# Substitutions in a minibinder against a DUF2795 domain-containing protein

The binder covers a mostly helical surface of its target, a DUF2795 domain-containing protein. Two stretches of the chain meet there, placing proline, isoleucine and phenylalanine among glutamines and charged side chains.

Target sequence: MAGKSEGGDPIKLQKALKDAHYPSSRDDLVSVAKHNKADGETVQRISGIDDKQYNGPDEVQKAVFRSS

Starting design, a 91-residue minibinder: SDAVKLTRKEVKEVLAFVRMAKEIAKTGKIPSKSKEAKVAAEMAEAFGGNGVLDKMEKELERLAKEGDEVIVTSSAAITAVIQWEYYKKNS

The two are predicted to dock like this:
């Protein structure tokens, strides 16, 4: 597995997802992140996950950090 | 699903991290000024109200009993590992 140049800050991701309702779609998570005023990098990372339903913030974090 | 390979020692370290976060979530008190305690406080903030810390602890306790190396597949346990790895990189 090729290494990533930067893993990012998992705490920024979780702050961006504050108050999200689950199950949630990718587009709804992007909307929550924008509402929470997440920076553009974090919004972009969330926008890049698979377009499916997510059942919790742990599933989203796995998708953001383990997709390559 | 993606998987993460850990030693028993690493599983126990992650479990200790999760237990600290659970205590912080329960009491509202951070036990020290260490980097470990600060990251655990961030975990408590992120996961303390949604049942994920309990899932993390239960899965890591099970894995700690399985052997010298384990394969971690659940999203809760992998999330805990991500937070622990971030602490290691920044400590």
């Amino acid at each position: 597995m090729a290494g990533k140049s930067e893993g990012g800050d998992p705490i920024k991701l979780q702050k961006a997802l504050k108050d999200a309702h689950y199950p949630s779609s990718r587009d709804d998570l992007v909307s929550v992140a924008k509402h929470n005023k997440a920076d553009g990098e974090t919004v972009q990372r969330i926008s890049g996950i698979d377009d499916k339903q997510y059942n919790g913030p742990d599933e989203v974090q796995k998708a953001v950090f383990r997709s390559s | 699903s993606d998987a993460v390979k850990l030693t028993r020692k690493e599983v126990k370290e992650v479990l200790a991290f999760v237990r600290m976060a659970k205590e912080i979530a329960k009491t509202g008190k951070i036990p020290s000024k260490s980097k470990e305690a600060k990251v655990a406080a961030e975990m408590a903030e992120a996961f303390g109200g949604n049942g994920v810390l309990d899932k993390m602890e239960k899965e890591l306790e099970r894995l700690a009993k399985e052997g010298d190396e384990v394969i971690v597949t659940s999203s809760a346990a992998i999330t805990a590992v991500i937070q622990w790895e971030y602490y290691k990189k920044n400590s």

Every structure and outcome here is computed, and none rests on a measurement.

The binder's fourth helix crosses the site, running from target D58, E59 and K62 past Q61 and F65 to D9 and P10. Its second helix meets target I11, Q14 and P57, and its N-terminal segment lies beside target K62 and R66. Each step alters the running best, which at first is the starting design.

## 1. Y86H

According to the structural model, Y86H decreases binding to the target. Binder Y86, late in helix 4, rests against target D9 and P10, whereas histidine reaches only P10. The smaller ring probably covers this edge of the site less well, and tyrosine stays.

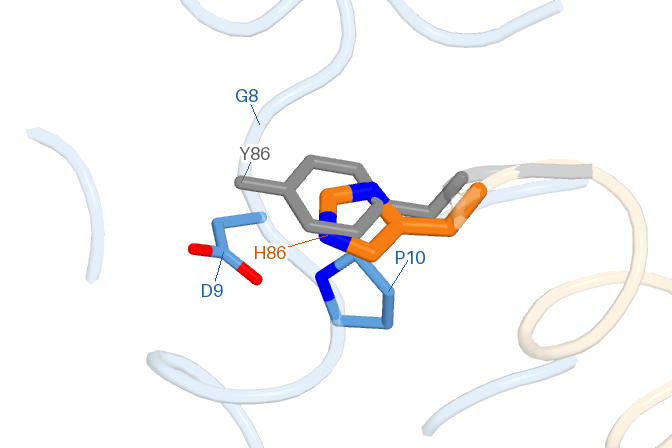
Y86H beside target G8, D9 and P10, with the old side chain in gray, the new one in orange and target residues in blue. Dashes in these pictures mark polar contacts in a single prediction; the text follows the consensus of the predictions, so the two can differ.

## 2. F47W and A76L

For F47W with A76L, the model expects binding to fall sharply. Binder F47 in helix 2 lies against target Q14 and P57, and the backbone of binder A76 in helix 4 hydrogen-bonds to target D58. The variant cannot be placed reliably on the target, so its contacts are unknown. Both substitutions add bulk and may crowd the interface, but neither can be blamed alone. Both are dropped.

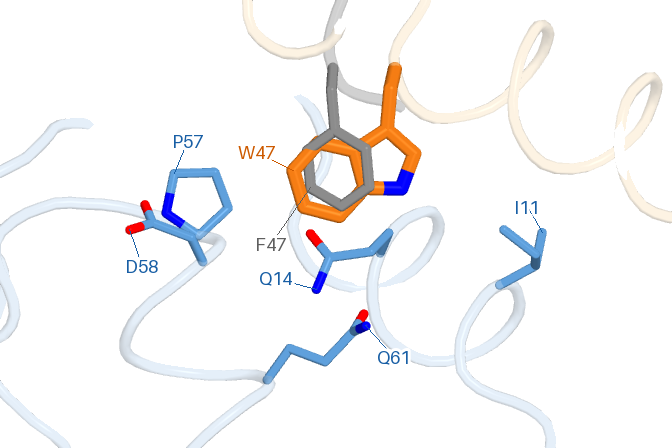
F47W with target I11, Q14, P57, D58 and Q61.

## 3. S75H

Our model estimates that S75H greatly diminishes binding. Binder S75, early in helix 4, hydrogen-bonds to target D58 and nestles among D58, E59 and K62. With histidine, no dependable arrangement of the complex emerges. A ring may simply be too large for this spot, and the starting design remains the running best.

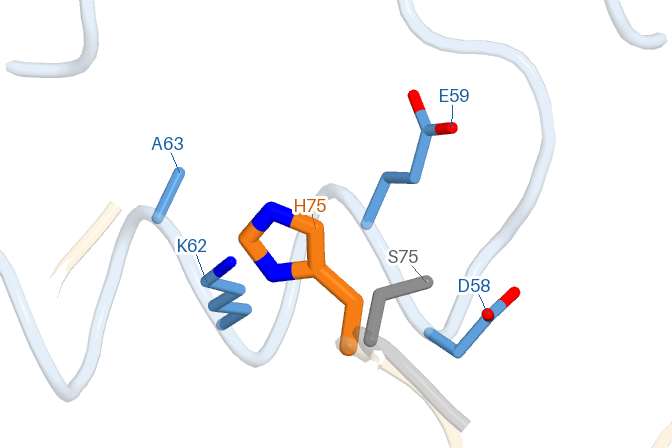
S75H, laid onto the earlier design's pose, with target D58, E59, K62 and A63.

## 4. S75A

The prediction flags S75A as a possible affinity gain. Alanine gives up the hydrogen bond to target D58 but still fits against D58, E59 and K62. Elsewhere, binder K55 forms a salt bridge with target D58, and binder Y86 reaches target I11. Alanine favors a helix, and the lysine may compensate the aspartate for the missing hydroxyl. S75A is carried forward.

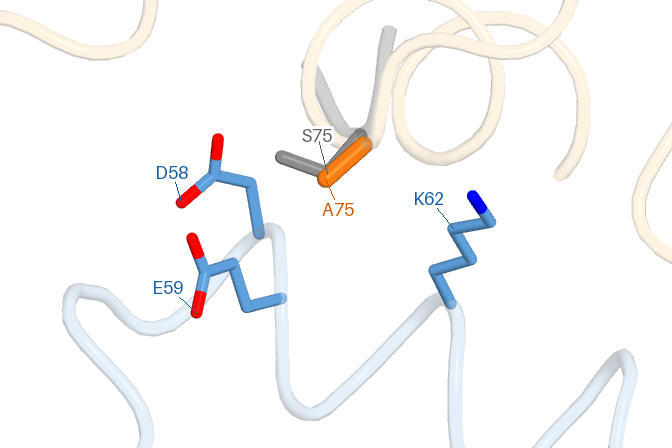
S75A with target D58, E59 and K62.

## 5. A75D

The computed outcome of A75D is a large loss of binding. Aspartate keeps alanine's neighbors and adds a salt bridge to target K62, but it brings a negative charge close to target E59. The backbone hydrogen bond from binder T73 to target K62 disappears, and binder Q83 trades a hydrogen bond to target Q14 for contact with P10. Repulsion and the lost bonds plausibly outweigh the new ion pair, and alanine stays.

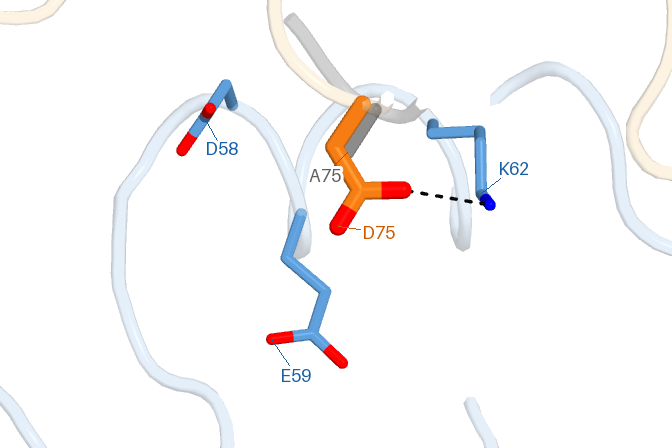
A75D with target D58, E59 and K62.

## 6. E42K and Y86H

The binder with E42K and Y86H is expected to bind far less avidly than the running best. In that design, binder E42 in helix 2 touches target I11 and forms a salt bridge with K15. Lysine keeps only the I11 contact. Histidine at binder position 86 remains against target D9 and P10 but loses tyrosine's hydrogen bond to D9 and its contact with I11.

Reversing the charge opposite a target lysine is probably costly. However, Y86H is unfavorable alone in step 1, so the share due to E42K is unknown. Neither is kept.

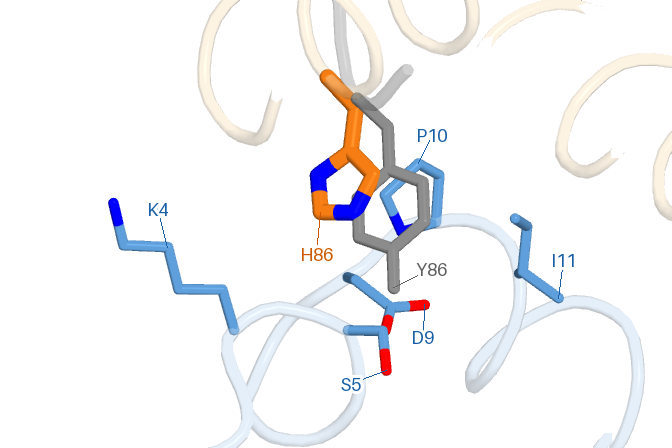
Y86H with target K4, S5, D9, P10 and I11.

## 7. I82A

According to the structural model, I82A strongly decreases binding. Binder I82 projects from the middle of helix 4 onto target P10, Q61 and F65, linking the two stretches of the site. Alanine only grazes P10 and Q61 and misses F65, while binder T79 loses its backbone hydrogen bond to target Q61. The short side chain likely leaves a hydrophobic space unfilled, and isoleucine is retained.

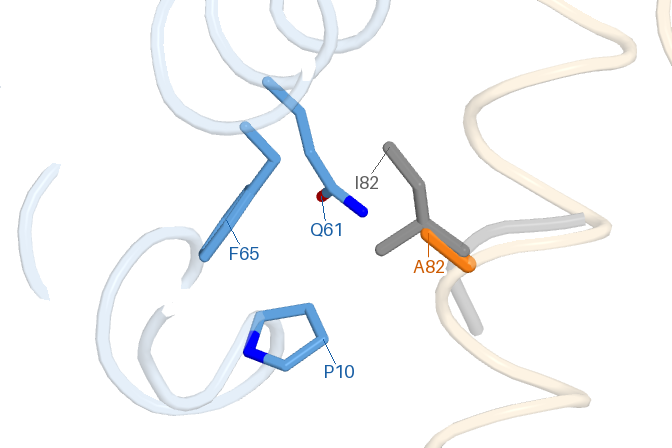
I82A with target P10, Q61 and F65.

## 8. V39I and G49K

For V39I with G49K, the model expects binding to rise. Binder V39 in helix 2 makes no lasting contact with the target, and the longer isoleucine just brushes target I11. Binder position 49, in a loop, has no consistent partner on the target as either glycine or lysine. So small a change in contacts does not explain the gain, and neither substitution can take the credit alone. Both enter the running best.

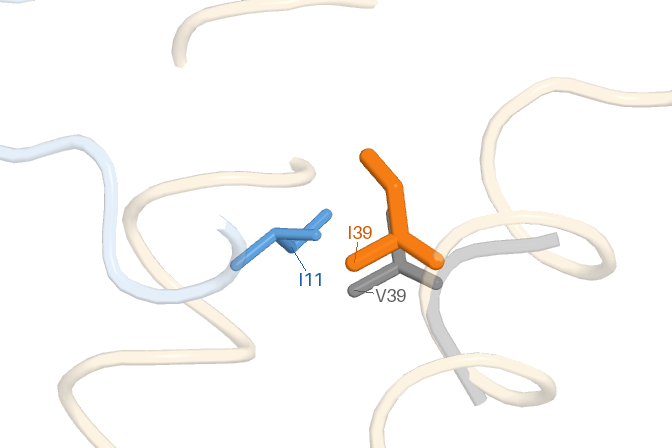
V39I with target I11.

## 9. K89H

Our model estimates that K89H diminishes binding. Neither side chain, near the end of binder helix 4, engages the target consistently. Binder Q83 shifts from a hydrogen bond with target Q14 to contact with P10, but the contacts offer no direct explanation for the loss. Lysine stays.

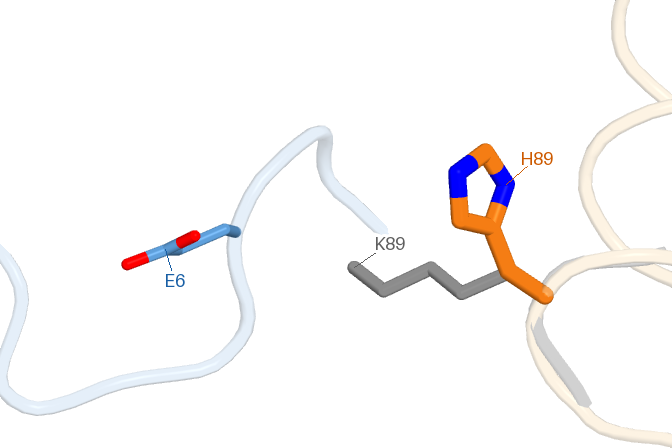
K89H with target E6.

## 10. A75D

A75D, now made alongside binder I39 and K49, is flagged for a large predicted affinity loss. As in step 5, aspartate pairs with target K62 but sits close to the like charge of E59, and binder T73 and Q83 lose their hydrogen bonds to the target. The repeat suggests that an acid suits this partly acidic patch poorly, and it is again rejected.

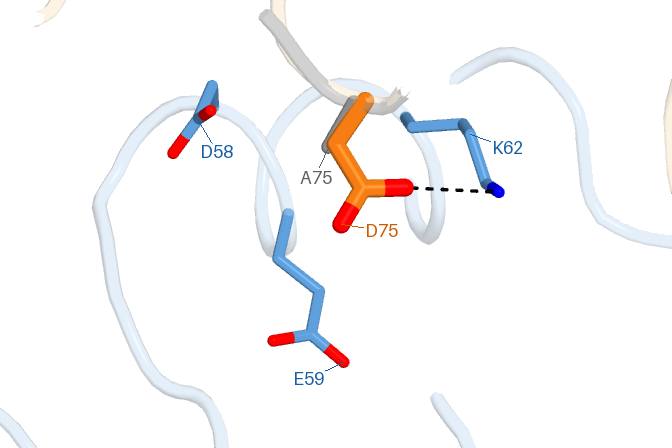
A75D beside target D58, E59 and K62.

## 11. A75M

The modelled outcome of A75M is a large loss of binding. Methionine touches target E59 and K62 but loses alanine's contact with D58. The backbone hydrogen bonds from binder T73 to target K62 and from binder A76 to target D58 break, and binder V52 leaves target P57.

Since methionine is uncharged, size appears to matter in its own right, which also fits the histidine and aspartate results. Alanine is kept.

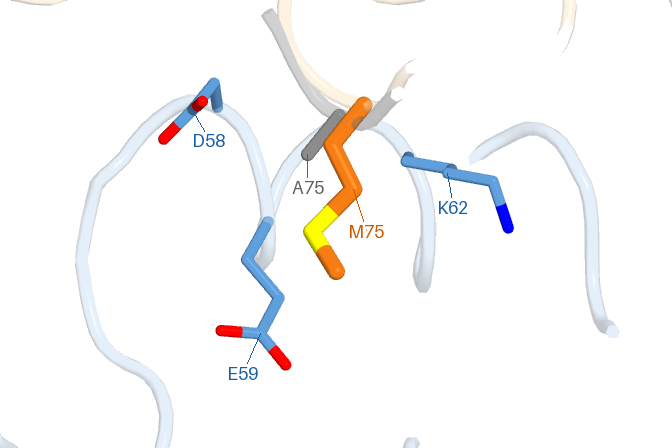
A75M with target D58, E59 and K62.

## 12. N90L

The binder with N90L is predicted to bind about as avidly as the running best. Position 90 lies at the far end of binder helix 4, where neither asparagine nor leucine holds a contact with the target. The added hydrophobic surface apparently finds no partner, and the substitution is not adopted.

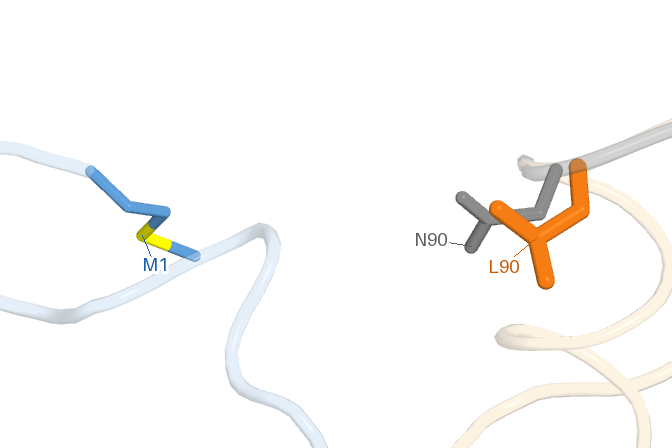
N90L with target M1.

## 13. I82L and Y86I

According to the structural model, I82L with Y86I greatly decreases binding. Leucine at binder position 82 keeps target F65 but loses P10 and Q61. Isoleucine at position 86 keeps target P10 and I11 but loses D9. Hydrogen bonds from binder T79 to target Q61 and from binder Q83 to target Q14 also vanish.

Both new side chains are hydrophobic, so shape seems to matter on this face of helix 4, although their effects cannot be separated. The pair is discarded.

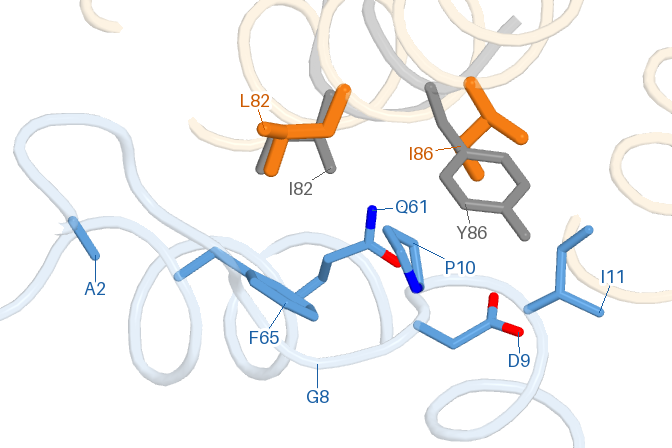
I82L and Y86I with target A2, G8, D9, P10, I11, Q61 and F65.

## 14. Q83W

For Q83W, the model expects binding to rise. In the running best, binder Q83 in helix 4 offers a hydrogen bond to target Q14. Tryptophan instead spreads over target P10, I11 and Q14 and hydrogen-bonds to Q61, which loses its bond to the backbone of binder T79.

The indole probably suits this mixed surface because its broad face covers nonpolar atoms while its NH can serve a polar partner. Q83W is carried forward.

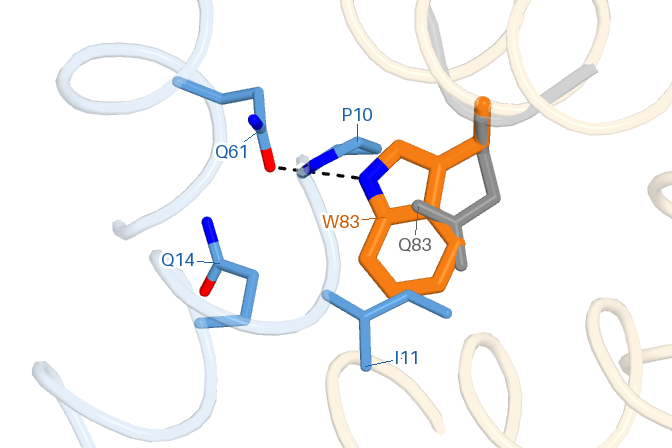
Q83W with target P10, I11, Q14 and Q61.

## 15. W83T

Our model estimates that W83T severely diminishes binding. Threonine still hydrogen-bonds to target Q61, and binder T79 regains its backbone bond to that residue. However, position 83 no longer covers target P10, I11 and Q14, and binder Y86 loses target I11. This points to packing, more than the hydrogen bond, as the main contribution of tryptophan, which stays.

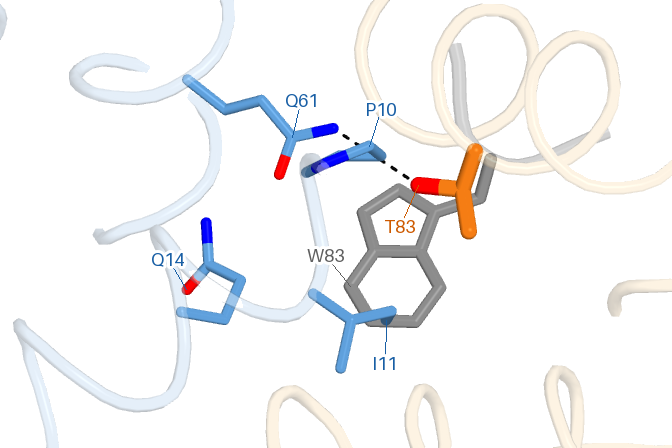
W83T with target P10, I11, Q14 and Q61.

## 16. I39L

The prediction flags I39L as roughly neutral for affinity. Leucine in binder helix 2 settles against target I11, which isoleucine only skims, but binder Y86 loses its own contact with that residue. The two changes may cancel, and the running best keeps isoleucine.

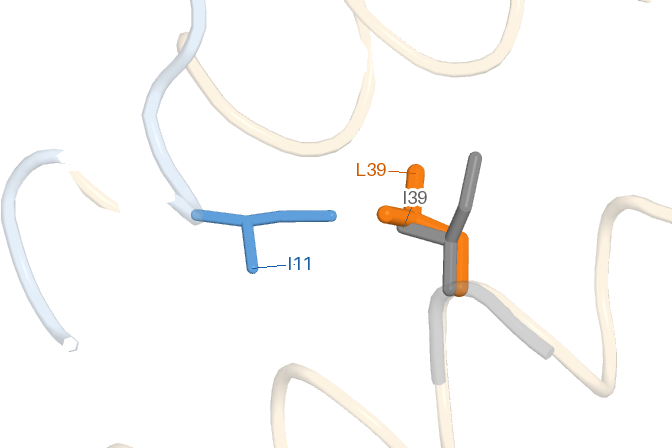
I39L with target I11.

## 17. A76G

The predicted outcome of A76G is a loss of binding. Glycine preserves the backbone hydrogen bond to target D58, yet binder F47 parts from target Q14 and binder I82 from target Q61. The greater flexibility of glycine may loosen the start of helix 4 and disturb packing farther away. Alanine is retained.

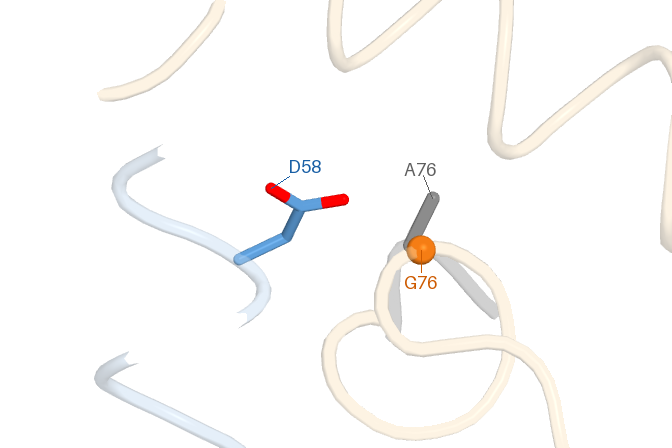
A76G with target D58.

## 18. N50T

The binder with N50T should, by the model's estimate, bind about as avidly as the running best. Asparagine and threonine at this binder loop position both make only glancing contact with target P57, consistent with a peripheral role. The substitution is not kept.

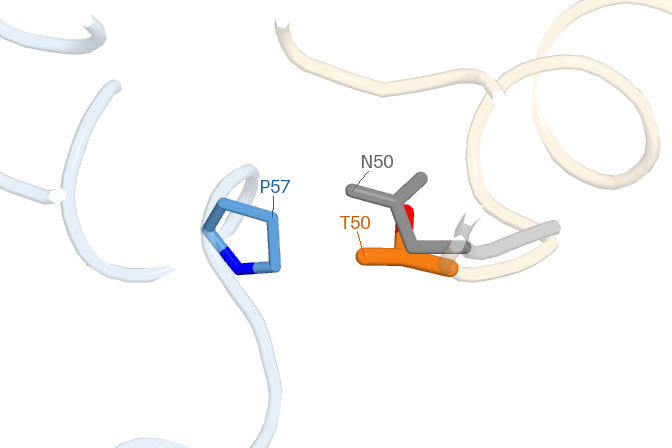
N50T with target P57.

## The final design and what the target favors

The best design overall comes from step 14 and carries V39I, G49K, S75A and Q83W. It is predicted to bind far better than the starting design, and its interface is modelled with confidence.

Final sequence: SDAVKLTRKEVKEVLAFVRMAKEIAKTGKIPSKSKEAKIAAEMAEAFGKNGVLDKMEKELERLAKEGDEVIVTSAAAITAVIWWEYYKKNS

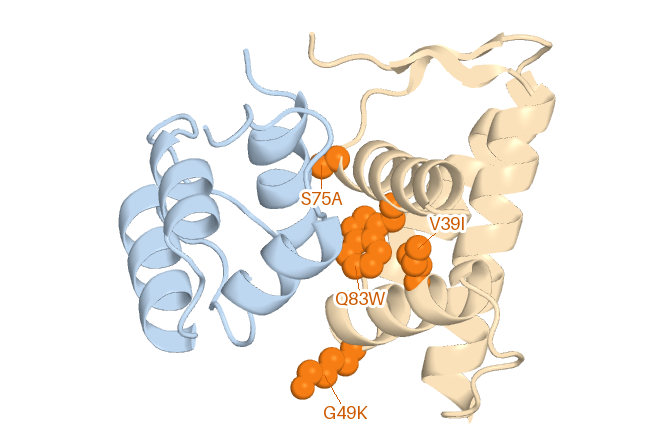
The whole final complex, with the target in pale blue, the binder in pale orange and the side chains that differ from the start as orange spheres.

The predictions favor a binder whose fourth helix carries small side chains at one end and large ones toward the other. Alanine is the best residue tried at binder positions 75 and 76, where the helix approaches target D58. Binder I78 and T79 continue the contact along the target's helix, though neither is varied. Farther on, the preferred residues are isoleucine at 82 against target P10, Q61 and F65, tryptophan at 83 over target P10, I11 and Q14, and tyrosine at 86 against target D9, P10 and I11.

Around this core, binder F47 and V52 cover target P57, and complementary charges pair binder E42 with target K15 and binder K55 with target D58. The exchanges I39L, N50T and N90L make little predicted difference.

The predictions disfavor bulk or negative charge at binder position 75, glycine at 76, smaller side chains at 82, 83 or 86, and histidine at 89. F47W with A76L, E42K with Y86H, and I82L with Y86I are disfavored as pairs. On this surface, close fit and coverage of the nonpolar patch appear to count for more than an individual hydrogen bond or salt bridge.